# Mutating a minibinder against an Oxalobacteraceae proline-rich protein

The target is a proline-rich protein from Oxalobacteraceae.

Target sequence: MNTSIYDKTAKGREEIATRKFQLASRLRALLVLVDGHRPEEELLRNVAGLGLTESALQELLAQGYIVLATSYASLPEPEPEPAPEAAPPIPQPSDQVRQFQSVYDFYNKTIKSTMGLRGFTLQLKVEKAGSVDELRQLRDPYVEAVQKAKGRDTAALLAQQLDQLLAN

Starting binder sequence: QSRRERRRRRALRKVMDKFEIEDIDEDELFFGLIRFYNRYKRGEEEVSEEEKEALEEFMREIKEADRQ

Computed backbone of the complex, before any changes:
Amino acid sequence: MNTSIYDKTAKGREEIATRKFQLASRLRALLVLVDGHRPEEELLRNVAGLGLTESALQELLAQGYIVLATSYASLPEPEPEPAPEAAPPIPQPSDQVRQFQSVYDFYNKTIKSTMGLRGFTLQLKVEKAGSVDELRQLRDPYVEAVQKAKGRDTAALLAQQLDQLLAN
Amino acid sequence: QSRRERRRRRALRKVMDKFEIEDIDEDELFFGLIRFYNRYKRGEEEVSEEEKEALEEFMREIKEADRQ
């Protein structure tokens, strides 16, 4: 299912602030709702009472008021990196955040696919975890639950993948 | 009020027994299941037929308890 997320451009923000481009009031209502966090389906649901459809989003795209945030950000980009600071520090907080998200996503995806609701306690414990260390503490119960649900071979494979994420 | 709460707890425990859900606060599970059900109804969760039947029965029993 397509879950495109849109963000306002500079033109979109200027139109909201000034009415410089005199966007139709119905389209302006949709533009106000675009904030980089709401999927297309939610946006259209919120404005269905105004008679707006997918074509309204396409018009905002075509006129340059919004852009695809998620699809644009997810493309593989061979572009060269900007000139970053060459600081060879101890592991950065951003590395720990990326590790947290990787482990979190792994748990959520594989708990659902291997256990469904049988894994709901683990799913909620993952949701409550606030650090990689807390996610690491869930490793042994997770592996045991996968083994019970899908058998030893699947549990060993997923444990190996999880251990790689927890090590990095 | 206490009859309503008893019926809600019974409905919750049916789900817990069916899926062997343990080691969790029942209030936390109750609201977690409602959030999950809402995502399922919005098309944001895929569920098996077994899970669908259990979630629909759970919500039916909760709604019925609220009306009595």

All structures and outcomes here are computed predictions, untested by experiment.

## Variant 1: E51I/L55Q

Computed against the starting design, the first parent, E51I/L55Q is strongly negative for binding. In the parent's helix 3, E51 hydrogen-bonds to the backbone of target L117, and both E51 and L55 rest against that leucine. The variant cannot be placed on the target with confidence. Isoleucine cannot make the side-chain hydrogen bond and glutamine makes a nonpolar contact polar, so either mutation could be responsible.

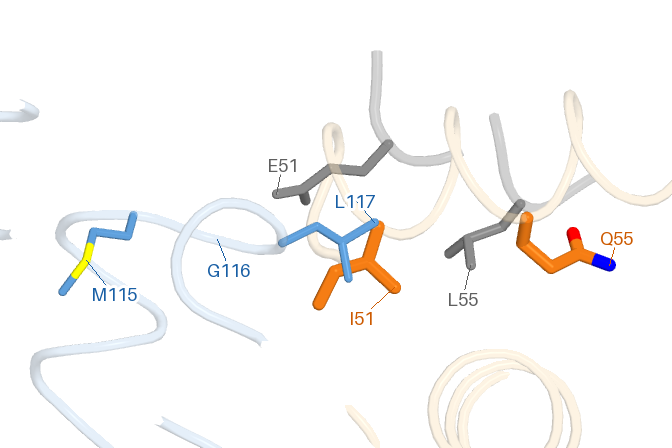
E51I/L55Q overlaid on the parent's pose near target M115, G116 and L117, with old side chains gray, new ones orange and target residues blue. Each close-up shows one of several predicted models, with close polar atoms joined by dashes; the text follows the consensus of the predictions, so the two can differ.

## Variant 2: D23G/D27E/E51D

The D23G/D27E/E51D substitutions enhance predicted affinity for the target. Binder D51, a shorter acid, preserves the hydrogen bond and packing with target L117. Binder loop position 23 only grazes target T121 and K125 before and after, and position 27 in helix 2 has no stable contact either way. The contacts do not explain the gain. This variant becomes the parent.

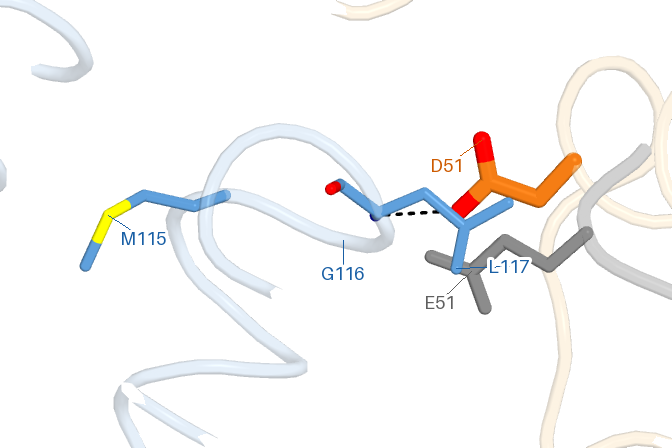
E51D beside target M115, G116 and L117.

## Variant 3: K18Y/E28R

The modeled complex suggests that K18Y/E28R greatly loosens binding relative to the parent. In binder helix 2, E28 forms a salt bridge with target K128, whereas R28 sets a positive charge beside that lysine. In helix 1, Y18 loses the backbone hydrogen bond to target R118. Binder D51 gains a salt bridge to R118, but binder R35 and L33 let go of target E127 and F120, respectively. Charge repulsion plausibly contributes, though its effect cannot be separated from that of K18Y.

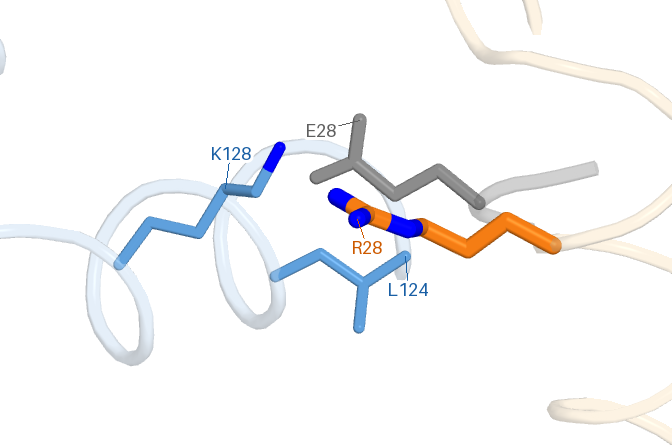
E28R near target L124 and K128.

## Variant 4: K18R/L29F

Compared with the parent, K18R/L29F computes as negative for binding. Binder R18 retains the backbone hydrogen bond to target R118, and F29 in helix 2 meets target F120 as leucine does. The pose shifts, however, and binder I21 comes against target R118. The larger ring may force the binder to sit differently, but the contacts give no clear cause for the decline.

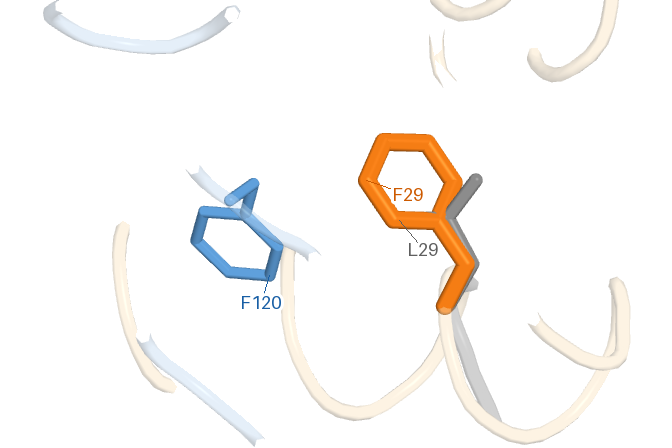
L29F beside target F120, with the parent overlaid on the new pose.

## Variant 5: E28Q/D51H

The E28Q/D51H mutations sharply reduce expected affinity, and no reliable pose emerges. Glutamine cancels the charge that pairs binder E28 with target K128, while histidine replaces the small acid that bonds to the backbone of target L117. Losing either acid could destabilize this arrangement.

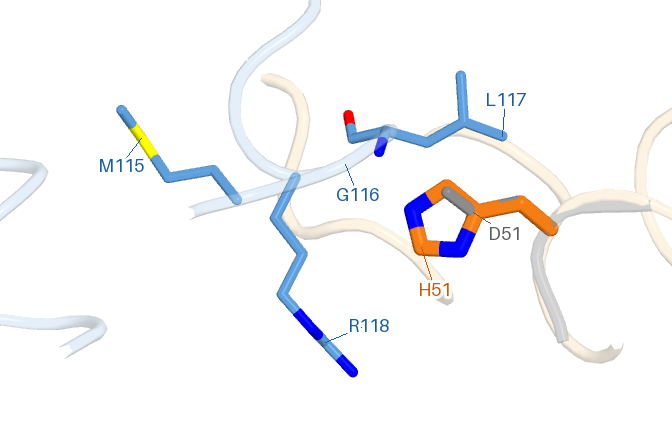
D51H overlaid on the parent's pose near target M115, G116, L117 and R118.

## Variant 6: F19A/E28I/G32S

Modeling suggests that F19A/E28I/G32S binds far more loosely than the parent, with no dependable placement. Alanine removes the helix 1 ring that lies against target L117 and R118, and isoleucine gives up the salt bridge to target K128. Serine adds a polar side chain where binder G32 skims target F120 and L124. The loss cannot be assigned to any one of these.

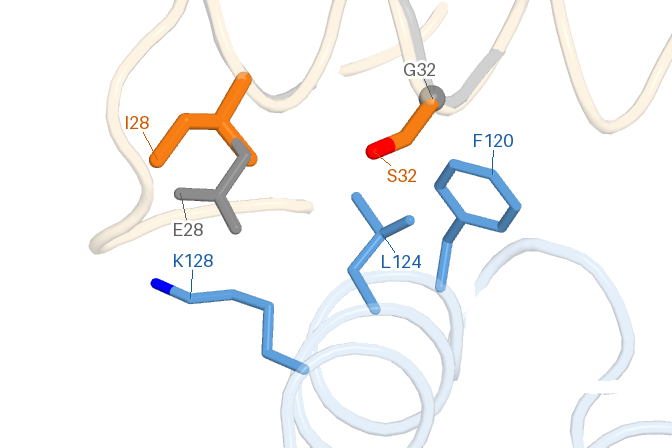
E28I and G32S overlaid on the parent's pose near target F120, L124 and K128.

## Variant 7: G32L/L33D/D51W

Computed against the parent, G32L/L33D/D51W is strongly negative for binding, and the pose becomes uncertain. Binder L33 normally leans on target F120, an unfavorable neighbor for a charged aspartate. G32L adds bulk near the same ring, and D51W removes the acid that bonds to the backbone of target L117. Crowding, buried charge and lost hydrogen bonding are all plausible causes.

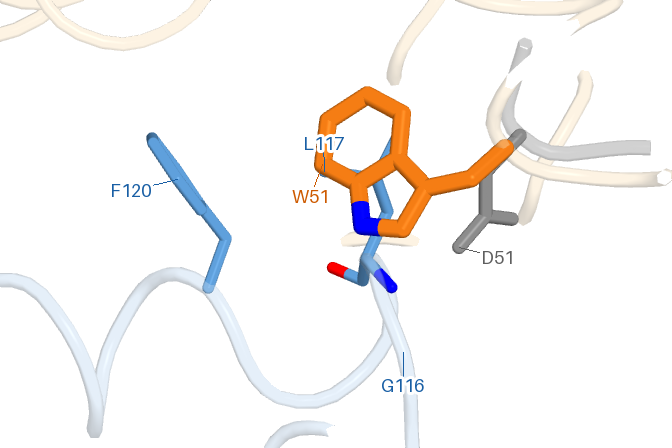
D51W overlaid on the parent's pose near target G116, L117 and F120.

## Variant 8: K18D/F19D

The K18D/F19D substitutions greatly reduce predicted affinity and leave no trustworthy pose. In the parent, K18 makes a backbone hydrogen bond to target R118, and F19 covers target L117 and R118. Acids might seem suited to an arginine, but any attraction apparently fails to make up for what is lost, probably including the ring's nonpolar surface.

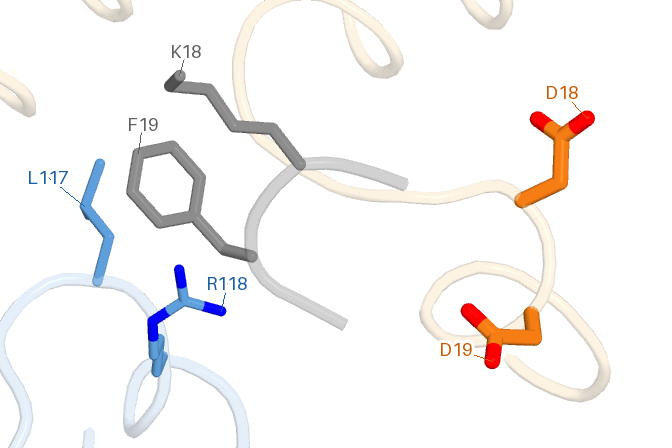
K18D/F19D overlaid on the parent's pose near target L117 and R118.

## Variant 9: E28I/R35F

The modeled complex suggests that E28I/R35F tightens binding relative to the parent. Binder helix 2 gives up its salt bridges to target K128 and E127, and the pose shifts. Binder I28 now nestles against target A29, V32 and L124, while F35 lies on target L33, R38 and N46. Binder E27 also reaches target S25 and R26, and binder I21 meets target F120 as binder F36 leaves it.

The nonpolar pair appears to let helix 2 cover a different, more hydrophobic surface. E28I is also part of the unsuccessful variant 6, so it is no guarantee of a gain. This variant becomes the parent.

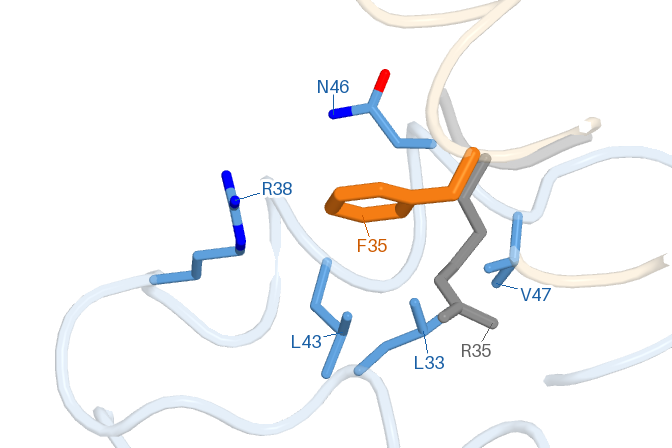
R35F among target L33, R38, L43, N46 and V47, with the previous binder overlaid on the new pose.

## Variant 10: L29P/R42T

Against the new parent, L29P/R42T computes as strongly negative for binding. Binder P29 still touches target F120, but proline may distort helix 2, which would fit neighboring E27 and I28 losing contact with target R26 and A29. Binder T42 relieves a like-charge pairing with target R45 but also forfeits the packing against it.

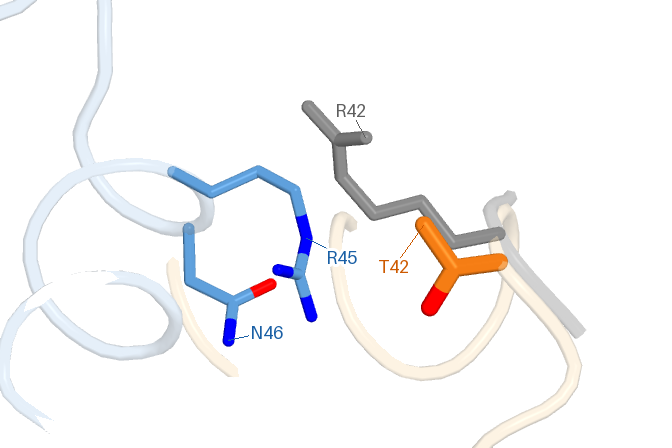
R42T near target R45 and N46.

## Variant 11: R13Q/D66E

The R13Q/D66E substitutions are about neutral for predicted affinity. Binder positions 13 in helix 1 and 66 in helix 3 make no lasting contact with the target before or after, consistent with the flat result. Neither mutation is carried forward.

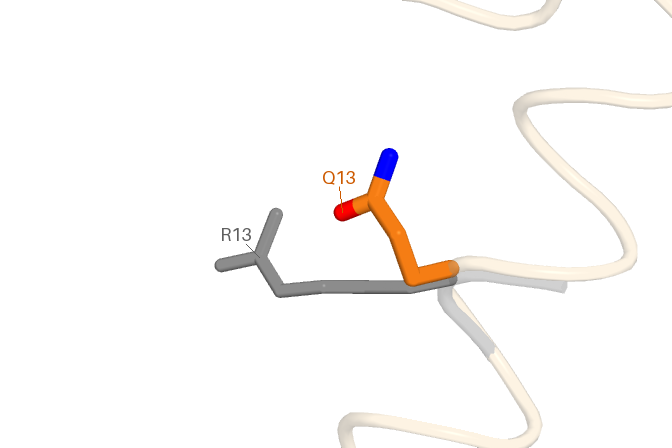
R13Q, with no target residue close enough to be drawn.

## Variant 12: I21V/E44R

The modeled complex suggests that I21V/E44R loosens binding greatly versus the parent. Both positions lie in binder loops. E44 forms a salt bridge with target R45 and a hydrogen bond with target N46; arginine loses these and faces R45 with a like charge. Binder V21 contacts target T121 and K125 in place of F120, and binder L29 also loses F120. Both charge reversal and poorer coverage of that ring may contribute.

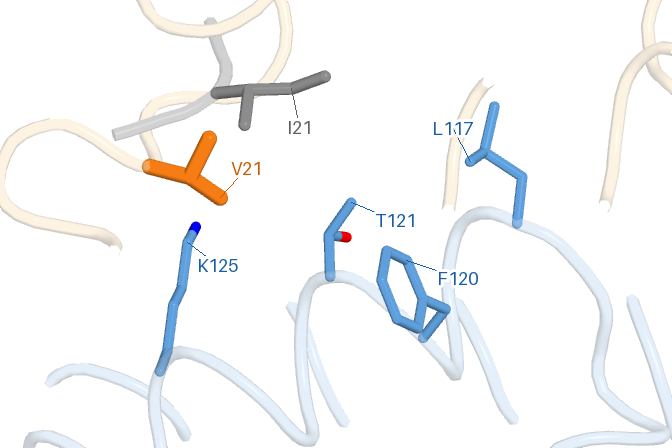
I21V near target L117, F120, T121 and K125.

## Variant 13: F31Y/F35M

Computed against the parent, F31Y/F35M is strongly negative for binding. Binder F31, in helix 2, sits among target R26, A29, L30, L50 and L52, and tyrosine loses R26 and L30. Its hydroxyl may suit this largely nonpolar site poorly. Binder M35 keeps the partners of F35, yet farther along the helix N38, R39 and R42 lose their packing against target N46, R38 and R45, respectively. Either mutation could drive the loss.

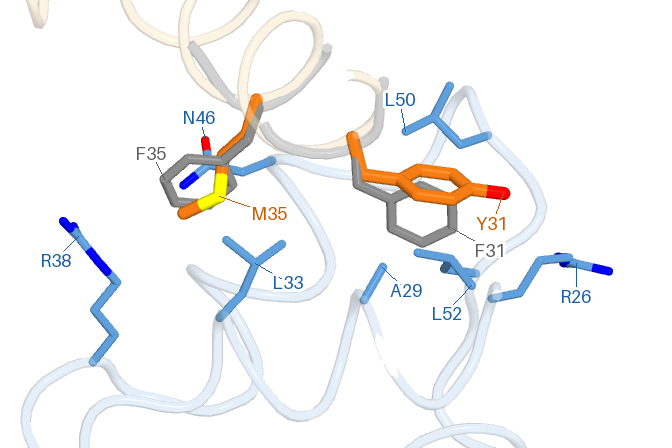
F31Y/F35M among target R26, A29, L33, R38, N46, L50 and L52.

## Variant 14: K18R/I24V/F31V/F36I

The K18R/I24V/F31V/F36I mutations enhance predicted affinity. Binder R18 keeps the backbone hydrogen bond to target R118, and loop residue V24 adds target F120 and T121 to its contact with L124. Binder V31 retains target R26, A29 and L50 but releases L30 and L52. Binder I36 only brushes target L117, where F36 rests on both K112 and L117.

Elsewhere, binder E27 gains a salt bridge to target R26, and binder I28 reaches target F120. Smaller side chains may let the binder settle more favorably, although no single mutation can be credited. This variant becomes the parent.

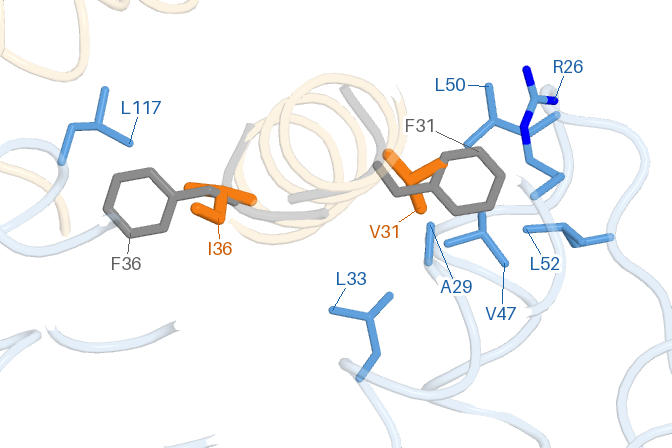
F31V and F36I near target R26, A29, L33, V47, L50, L52 and L117.

## Variant 15: R7L/L29F/V31Y

Modeling suggests that R7L/L29F/V31Y binds much more loosely than the parent. Binder position 7 in helix 1 has no stable target contact either way. Binder F29 stays on target F120, and Y31 adds target L52, but binder I21 loses F120 and binder R18 loses its hydrogen bond to target R118. As in variants 4 and 13, F29 or Y31 accompanies a decline, suggesting that these rings fit poorly despite making contact.

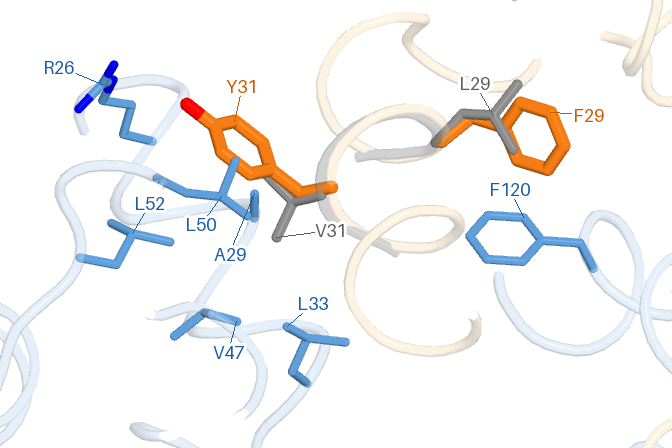
V31Y and L29F near target R26, A29, L33, V47, L50, L52 and F120.

## Variant 16: F19R/E20Q/L29Y

Compared with the parent, F19R/E20Q/L29Y computes as strongly negative for binding, with no convincing pose. Arginine replaces the binder ring on target L117 and R118 with a potentially repulsive charge. E20Q removes the loop's salt bridge to target K148, and L29Y adds bulk beside target F120. Any of these could account for the loss, and the parent is retained.

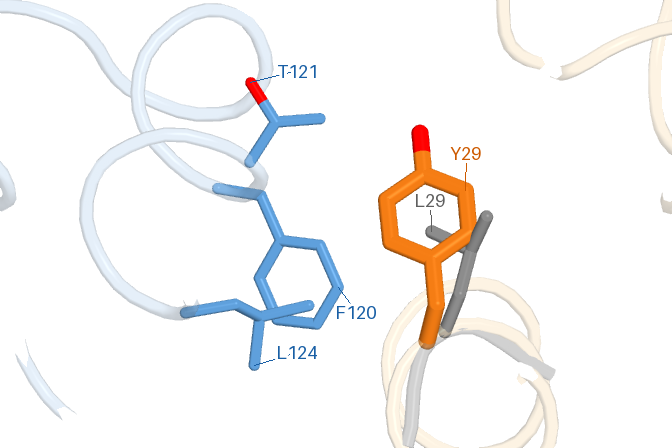
L29Y near target F120, T121 and L124.

## The best design and what the target favors

The best design is variant 14, which carries D23G/D27E/E51D, E28I/R35F and K18R/I24V/F31V/F36I. Its interface is modeled with confidence, and its predicted binding is far better than that of the starting design.

Final binder sequence: QSRRERRRRRALRKVMDRFEIEGVDEEILFVGLIFIYNRYKRGEEEVSEEDKEALEEFMREIKEADRQ

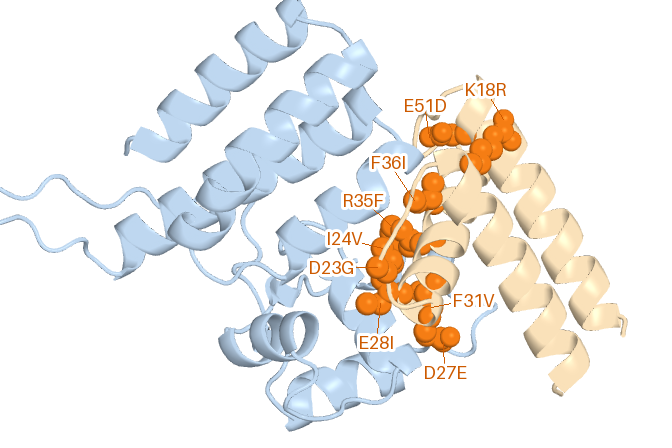
The final complex, with the target pale blue, the binder pale orange and side chains that differ from the start as orange spheres.

The predictions favor a nonpolar face on binder helix 2. Isoleucine at binder position 28 spans target A29, V32, F120 and L124, and phenylalanine at 35 covers target L33, R38, L43, N46 and V47. Together they outperform the original charged pair. Moderate aliphatic side chains suit the surrounding positions: binder I21, V24 and L29 gather around target F120, while binder V31 joins F30 and I34 on target L50.

At target L117 and R118, the favored designs keep binder F19 and L55 for packing and an acid at 51 for the backbone hydrogen bond. Acids also complement the target's basic residues: binder E20 pairs with target K148, D25 with R19 and R28, E27 with R26, E44 with R45, and E50 with R118.

The predictions argue against small or charged residues at binder position 19, aromatics or proline at 29, tyrosine at 31, a positive charge at 44, and loss of the acid at 51. Every variant combines mutations, so these preferences remain inferences, best supported where they recur, at positions 19, 29, 31 and 51.